The target was the Rho termination factor N-terminal domain-containing protein from Streptococcus.

Target sequence: MKKYIKENQVYTVQEGSELETQLIADGFEELAEDAKSELGKLNVKELTALALSHGLEVPEKAKKPEILKLLESNGVTIDE

Starting nanobody binder: EVQLVESGGGLVQAGGSLRLSCVASGIIIRRNIMAWYRQPPGNERDWVATIVGRTIIYADSVKGRFTVSRDNAKNTLYLQMNSLEPEDTATYYCWDRNYEIWGQGTLVTVSS

In silico complex, binder last:
Amino acid sequence: MKKYIKENQVYTVQEGSELETQLIADGFEELAEDAKSELGKLNVKELTALALSHGLEVPEKAKKPEILKLLESNGVTIDE
Amino acid sequence: EVQLVESGGGLVQAGGSLRLSCVASGIIIRRNIMAWYRQPPGNERDWVATIVGRTIIYADSVKGRFTVSRDNAKNTLYLQMNSLEPEDTATYYCWDRNYEIWGQGTLVTVSS
């Protein structure tokens, strides 16, 4: 389920539905999901590069959960 | 029909600039996680950059030289490449993570 917003109207629709397509065409914008959810969609290379761009040190053999914890501990988020 | 079509590749001298476009059709890319990859001749495909929301994440080898942008009105992803080096020679691919589709690629050749 995704939420779409325009001015003061919010609709909840199924992802990929015809209603979603119509809302986009009518100028509705997707209401952003939790920023932590977007980080979880990135791979190890992308997460490592994001951490390095924020001045964080990433252990050489770090796994994805470890990198996610590092980013969260340092307040790194995805801008929408 | 869902497709990504890259364009803008070509031959350029070292130190030069080039802008690649990736036009999407059959999908709307506005909020999708998208990426640029490149495949140097005889080598494996390498990650170049990813856009997620308004955040752009670059591979270390291109940071500071390449810029990604997205024009939602044109349903198009761009890669601006500056200060090009011979090592940047590759076929460049755009990729949409949400739909898991690749474009056909556009060849960039950087001469010394």
């Amino acid at each position: 389920m995704k939420k779409y917003i325009k001015e003061n109207q919010v609709y909840t629709v199924q992802e990929g539905s015809e209603l979603e397509t119509q809302l986009i065409a009518d100028g509705f914008e997707e209401l952003a999901e939790d920023a932590k959810s977007e980080l979880g969609k990135l791979n190890v290379k992308e997460l490592t590069a994001l951490a390095l761009s924020h001045g964080l040190e990433v252990p050489e053999k770090a796994k994805k959960p470890e990198i996610l914890k590092l980013l969260e501990s340092n307040g790194v988020t995805i801008d929408e | 029909e869902v497709q990504l079509v890259e364009s803008g590749g070509g031959l350029v001298q070292a130190g030069g600039s080039l802008r690649l476009s990736c036009v999407a059709s059959g999908i709307i890319i506005r909020r999708n996680i998208m990426a640029w990859y490149r495949q140097p001749p005889g080598n494996e495909r390498d990650w170049v950059a990813t856009i997620v929301g308004r955040t752009i994440i670059y591979a270390d080898s291109v940071k500071g030289r390449f810029t990604v942008s997205r024009d939602n009105a044109k349903n198009t992803l761009y890669l601006q490449m500056n200060s090009l080096e011979p090592e940047d020679t590759a076929t460049y691919y755009c990729w949409d993570r949400n739909y898991e589709i690749w474009g056909q690629g556009t060849l960039v050749t950087v001469s010394s």

Every structure here was computed, and every outcome came from comparing predicted interfaces rather than from measurement.

Variant I33Q/T55M/I57Y (numbered sequentially along the chain) was predicted to lower affinity sharply. In the starting binder, I33 rested against target K41, T55 met target I78 and hydrogen-bonded to the backbone of D79, and I57 lay across the target's helical E46, A49 and L50. The variant could not be placed reliably on the target, and no single replacement could be blamed. The starting design was kept.

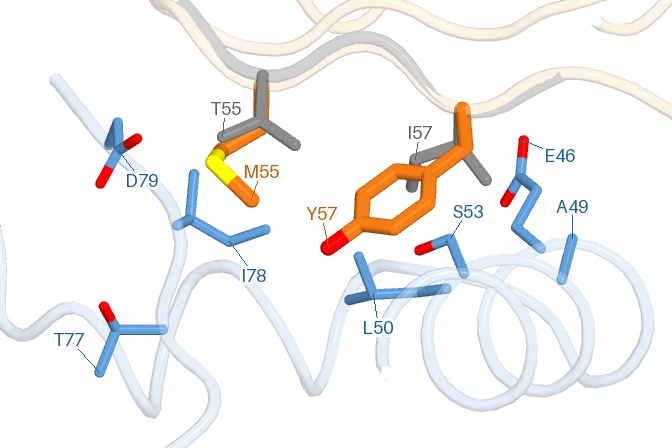
I57Y and T55M laid onto the earlier pose near target E46, A49, L50, I78 and D79, with old side chains gray, new ones orange and target residues blue. Dashes in these pictures mark polar contacts in a single prediction; the text counts only contacts that most of the models share.

For R54K, the computed verdict was inconsequential, and the replacement was not adopted. Arginine and lysine at this CDR2 position both touched target D79 and E80 and made a backbone-to-backbone hydrogen bond with D79. That bond needs no particular side chain, which probably explains the tolerance.

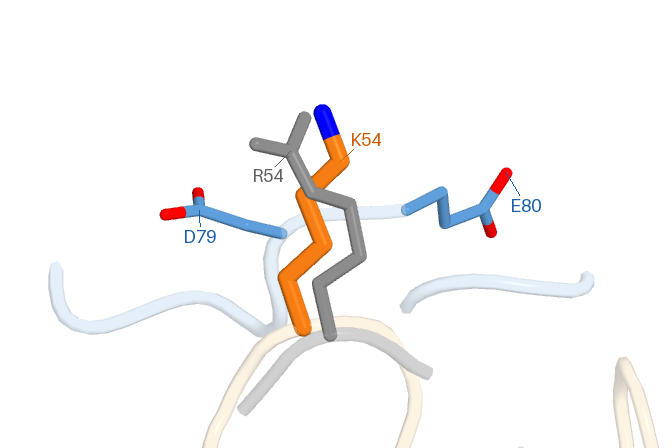
R54K beside target D79 and E80.

V52P made the binder far inferior to the best design so far in predicted binding. The CDR2 valine had nestled against target L42 and I78, a natural hydrophobic match, whereas the proline variant found no convincing binding position. Proline restricts the backbone and lacks an amide hydrogen, so it may have distorted the loop.

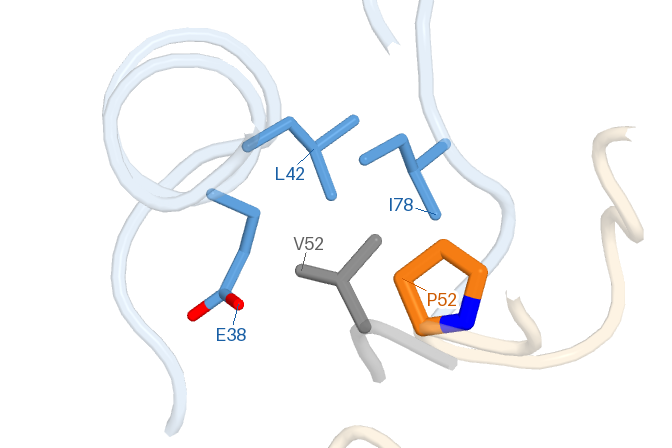
V52P with target E38, L42 and I78.

With R31Y/T50G/R54I introduced, binding was expected to weaken greatly. Binder R31 had touched target E30, T50 had hydrogen-bonded to target E46, and R54 had lain along target D79 and E80. No dependable arrangement emerged afterward. Glycine cannot supply threonine's hydroxyl, but that loss could not be separated from the other replacements.

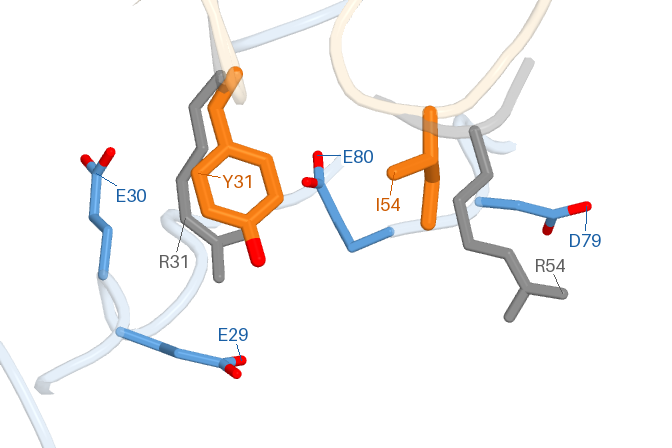
R31Y and R54I laid onto the earlier pose near target E29, E30, D79 and E80.

Judged against the best design so far, R97V gave diminished predicted binding. The CDR3 arginine had formed a salt bridge with target E46 and a hydrogen bond to the backbone of target K41. Valine can do neither, and simply leaned on target K41 and L42. The binder shifted: its W47 gained a hydrogen bond to target E46 but left A49, its I33 traded target K41 for E38 and I78, and its V52 lost target L42. The arginine seemed to help hold the binder in register.

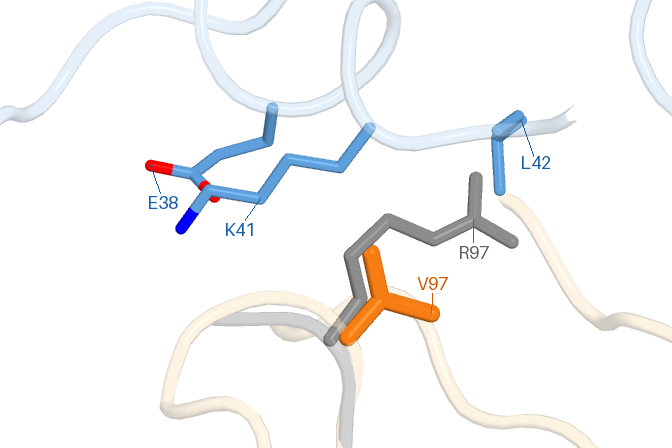
R97V near target E38, K41 and L42, with the old binder laid onto the new pose.

Variant T50R was predicted to be strongly affinity-lowering. Threonine had sat against target E46 and hydrogen-bonded to it, while arginine left the binding position unresolved. A positive charge near a glutamate sounds attractive, but this spot probably had too little room for such a long side chain.

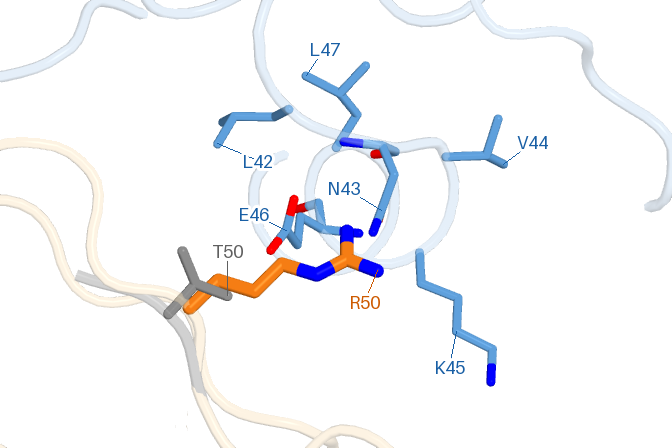
T50R laid onto the earlier pose near target L42, N43, K45 and E46.

The computed verdict on R30N/T50D/Y58S was severely detrimental. Binder R30 had no consistent partner, Y58 only grazed target A49, and T50 held the hydrogen bond to target E46. The variant yielded no trustworthy complex. Repulsion between the new aspartate and target E46 was a plausible cause, although T50D was not tested alone.

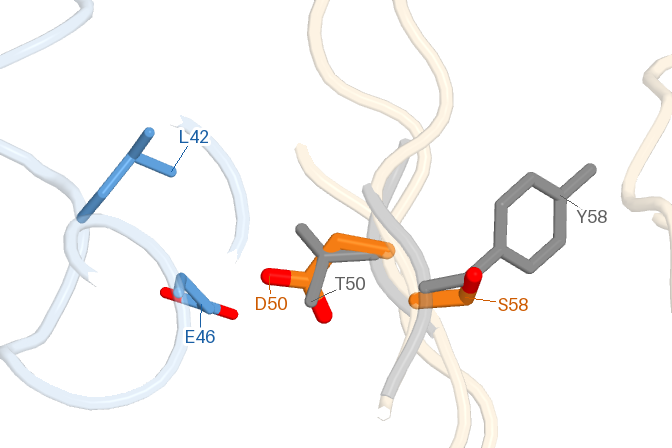
T50D and Y58S laid onto the earlier pose near target L42 and E46.

In modelled binding, R30S/R31Y/T50F was far inferior to the best design so far. It altered the uninvolved binder R30 along with the partners of target E30 and E46, and its own contacts could not be established. Phenylalanine at binder position 50 may have been too bulky and nonpolar, though the other replacements may also have mattered.

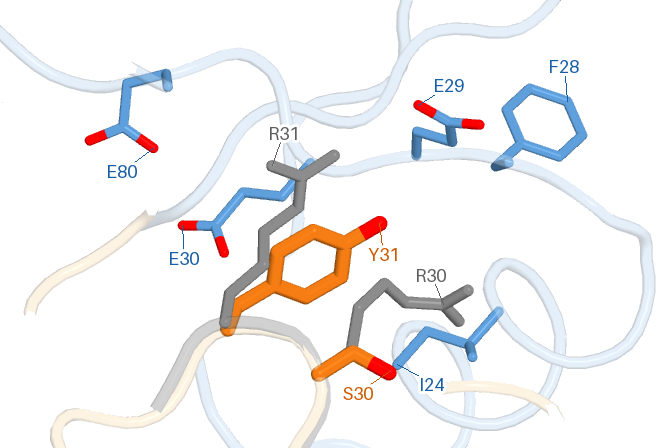
R31Y and R30S laid onto the earlier pose near target I24, F28, E29 and E30.

Introducing I57E was expected to weaken binding drastically. Isoleucine had covered target E46, A49 and L50, and with glutamate the binder had no clear placement. The likely problem was putting a negative charge against a small hydrophobic patch that already had an acidic neighbor.

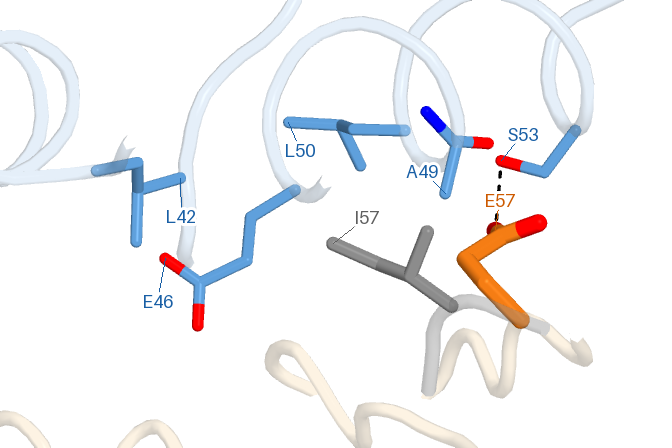
I57E with target L42, E46, A49, L50 and S53.

Compared with the best design so far, I33K reduced predicted binding. The CDR1 isoleucine had rested on target K41, but the new lysine only brushed it. Binder V52 also lost target L42, and binder R97 lost its salt bridge to target E46. Repulsion between the lysines, or the loss of isoleucine's branched shape, may have loosened the surrounding interface.

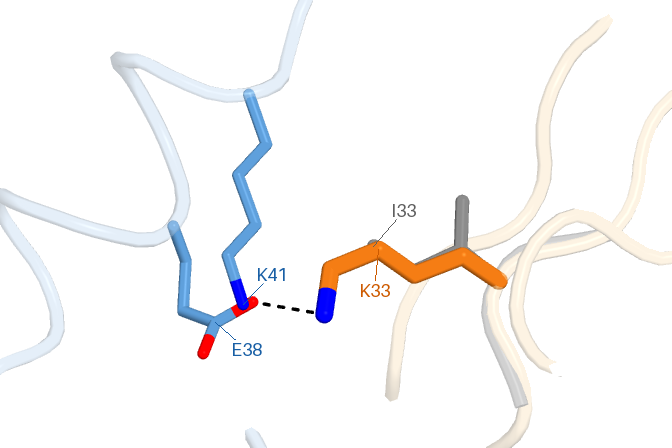
I33K near target E38 and K41, with the old binder laid onto the new pose.

Variant R31K/I33W/T50Y came out as much lower in computed affinity. The original residues had met target E30, K41 and E46, respectively, and the variant could not be positioned with any certainty. The large aromatic rings might have crowded the interface, but their individual effects remained unknown.

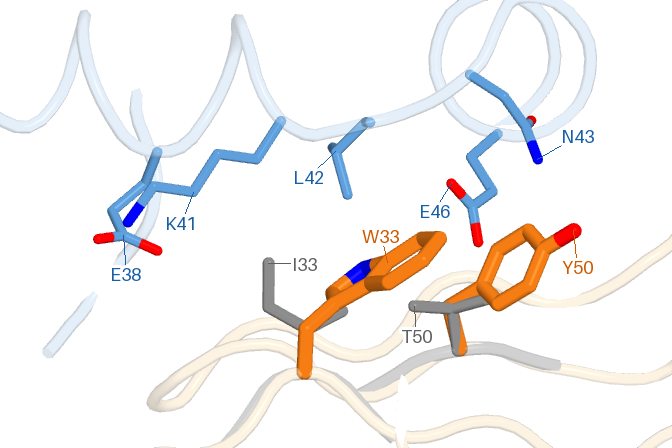
I33W and T50Y laid onto the earlier pose near target E38, K41, L42 and E46.

For T55Y, the predicted verdict was detrimental, so the starting design still stood. Threonine had touched target I78 and hydrogen-bonded to the backbone of D79. Tyrosine reached further, contacting target L50, H54, V76, T77 and I78 and bonding to the backbone of T77 instead. Meanwhile, binder R54 lost its backbone bond to target D79. The broader contact apparently did not make up for the lost grip on that backbone.

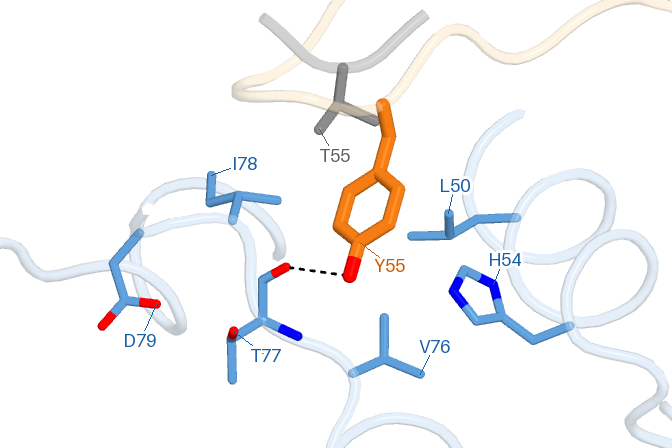
T55Y among target L50, H54, V76, T77, I78 and D79.

G53R made the binder superior to the best design so far in predicted binding, and it was carried forward. The CDR2 glycine had only skimmed target D79 and E80. Arginine lay against target I78 and E80, formed a salt bridge with E80 and hydrogen-bonded to the backbone of target E33. Its length and positive charge seemed well suited to linking these separate acidic stretches. Elsewhere, new hydrogen bonds joined binder N32 to target K2 and binder R54 to the backbone of target E80, while binder Y99 reached target E15.

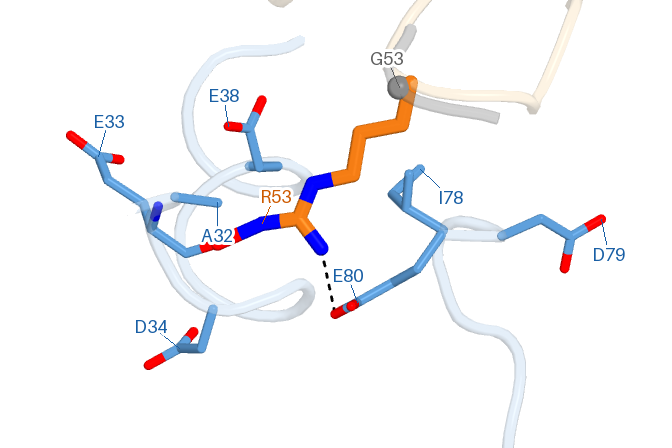
G53R with target E33, D34, E38, I78, D79 and E80.

With I28T/R31H/I56P added, binding was expected to improve, and this became the best design so far. Binder I28 had touched target I24, whereas threonine had no lasting contact. Histidine at binder position 31 kept the contact with target E30 and added A32. Neither isoleucine nor proline at position 56 engaged the target consistently. Binder R53, I57 and Y99 also gained contacts with target D79, E46 and K2, respectively. A better histidine fit or a stiffer CDR2 could have helped, but the gain belonged to the replacements as a group.

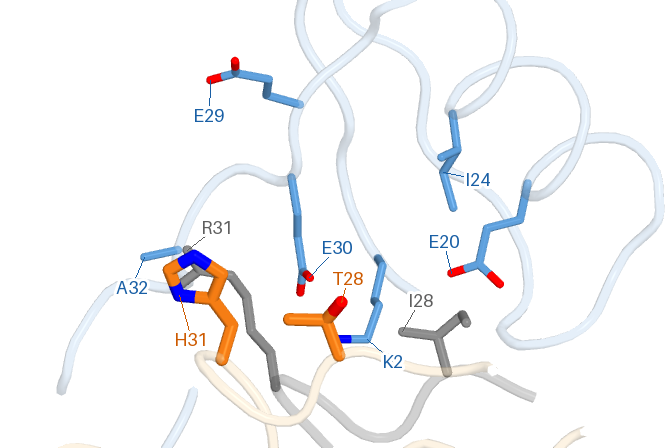
R31H and I28T near target K2, I24, E30 and A32.

Judged against that updated design, R53N greatly diminished predicted binding and was not kept. Asparagine still touched target I78 and E80, but gave up the salt bridge to E80, the bond to the E33 backbone and the contact with D79. Binder H31 also lost target A32, and binder N32 and N98 lost their interactions with target K2. A shorter, neutral side chain apparently could not span the site as arginine had.

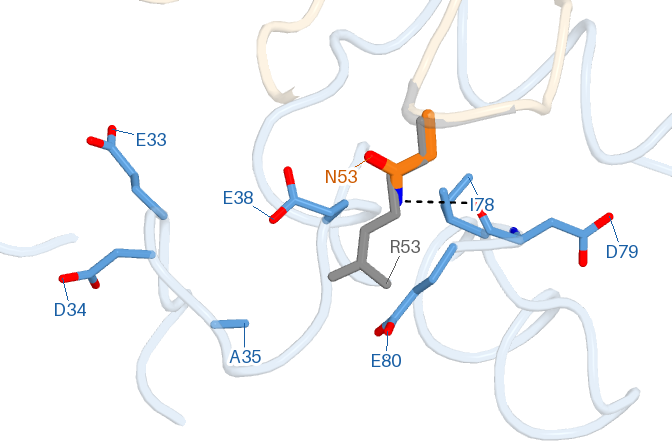
R53N with target E33, D34, I78, D79 and E80.

Variant R54T was predicted to be affinity-preserving, and the best design so far kept its arginine. Like arginine, threonine touched target E80 and hydrogen-bonded to the backbones of D79 and E80. Together with the earlier lysine result, this suggested that binder position 54 needed neither length nor positive charge, despite its acidic surroundings.

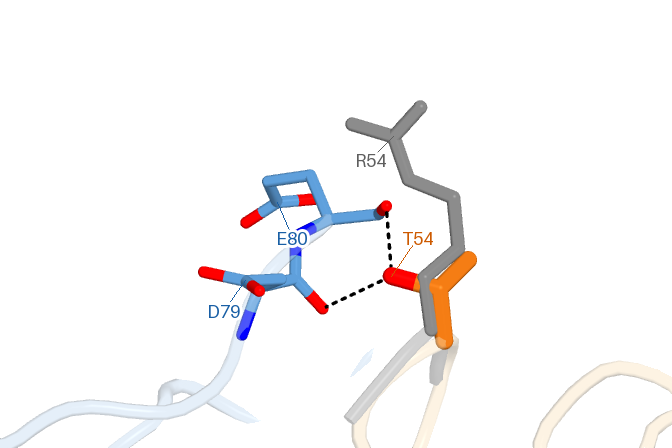
R54T beside target D79 and E80.

The computed verdict on R53G was strongly detrimental, and arginine stayed. Restoring glycine removed the salt bridge to target E80 and the bond to the target E33 backbone, leaving only faint contact with I78, D79 and E80. Binder H31 came away from target E30 and A32, and binder N32 lost its hydrogen bond to target K2. As with asparagine, the losses spread into CDR1, suggesting that R53 helped seat that loop too.

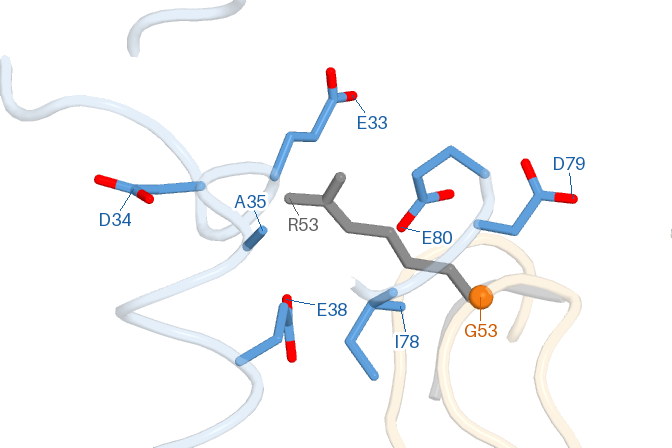
R53G with target E33, D34, I78, D79 and E80.

The best design overall carried I28T/R31H/G53R/I56P. Its predicted binding was far better than that of the starting design, although the modelled interface was only moderately certain.

Final sequence: EVQLVESGGGLVQAGGSLRLSCVASGITIRHNIMAWYRQPPGNERDWVATIVRRTPIYADSVKGRFTVSRDNAKNTLYLQMNSLEPEDTATYYCWDRNYEIWGQGTLVTVSS

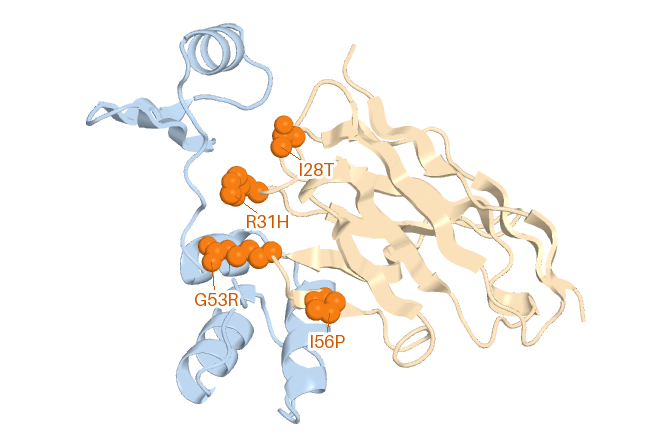
The whole final complex, with the target pale blue, the binder pale orange and the side chains that differ from the start as orange spheres.

The predictions favored, most clearly, arginine at binder position 53, where a long, positive side chain could reach both target E80 and the backbone of E33. Next door, position 54 accepted arginine, lysine or threonine, each keeping a hydrogen bond to the target backbone, while position 55 did better with compact threonine than with tyrosine. Binder T28, H31 and P56 were favored as a set. Framework W47 lay against target K45, E46 and A49, and binder N32, N98 and Y99 engaged the patch around target K2, E15 and E20, though none of those binder residues was varied.

Around target K41, L42, E46, L50 and I78, the predictions favored branched hydrophobic side chains at binder positions 33, 52 and 57, with a small hydrogen-bonding threonine at 50 and an arginine at 97 to partner target E46. They argued against lysine at 33, glutamate at 57, proline at 52, and short neutral residues at 53 or 97, and every variant that replaced binder T50 fared much worse. Acidic as this surface was, added positive charge was favored only where it appeared to have room to reach a partner without disturbing the hydrophobic contacts and hydrogen bonds already in place.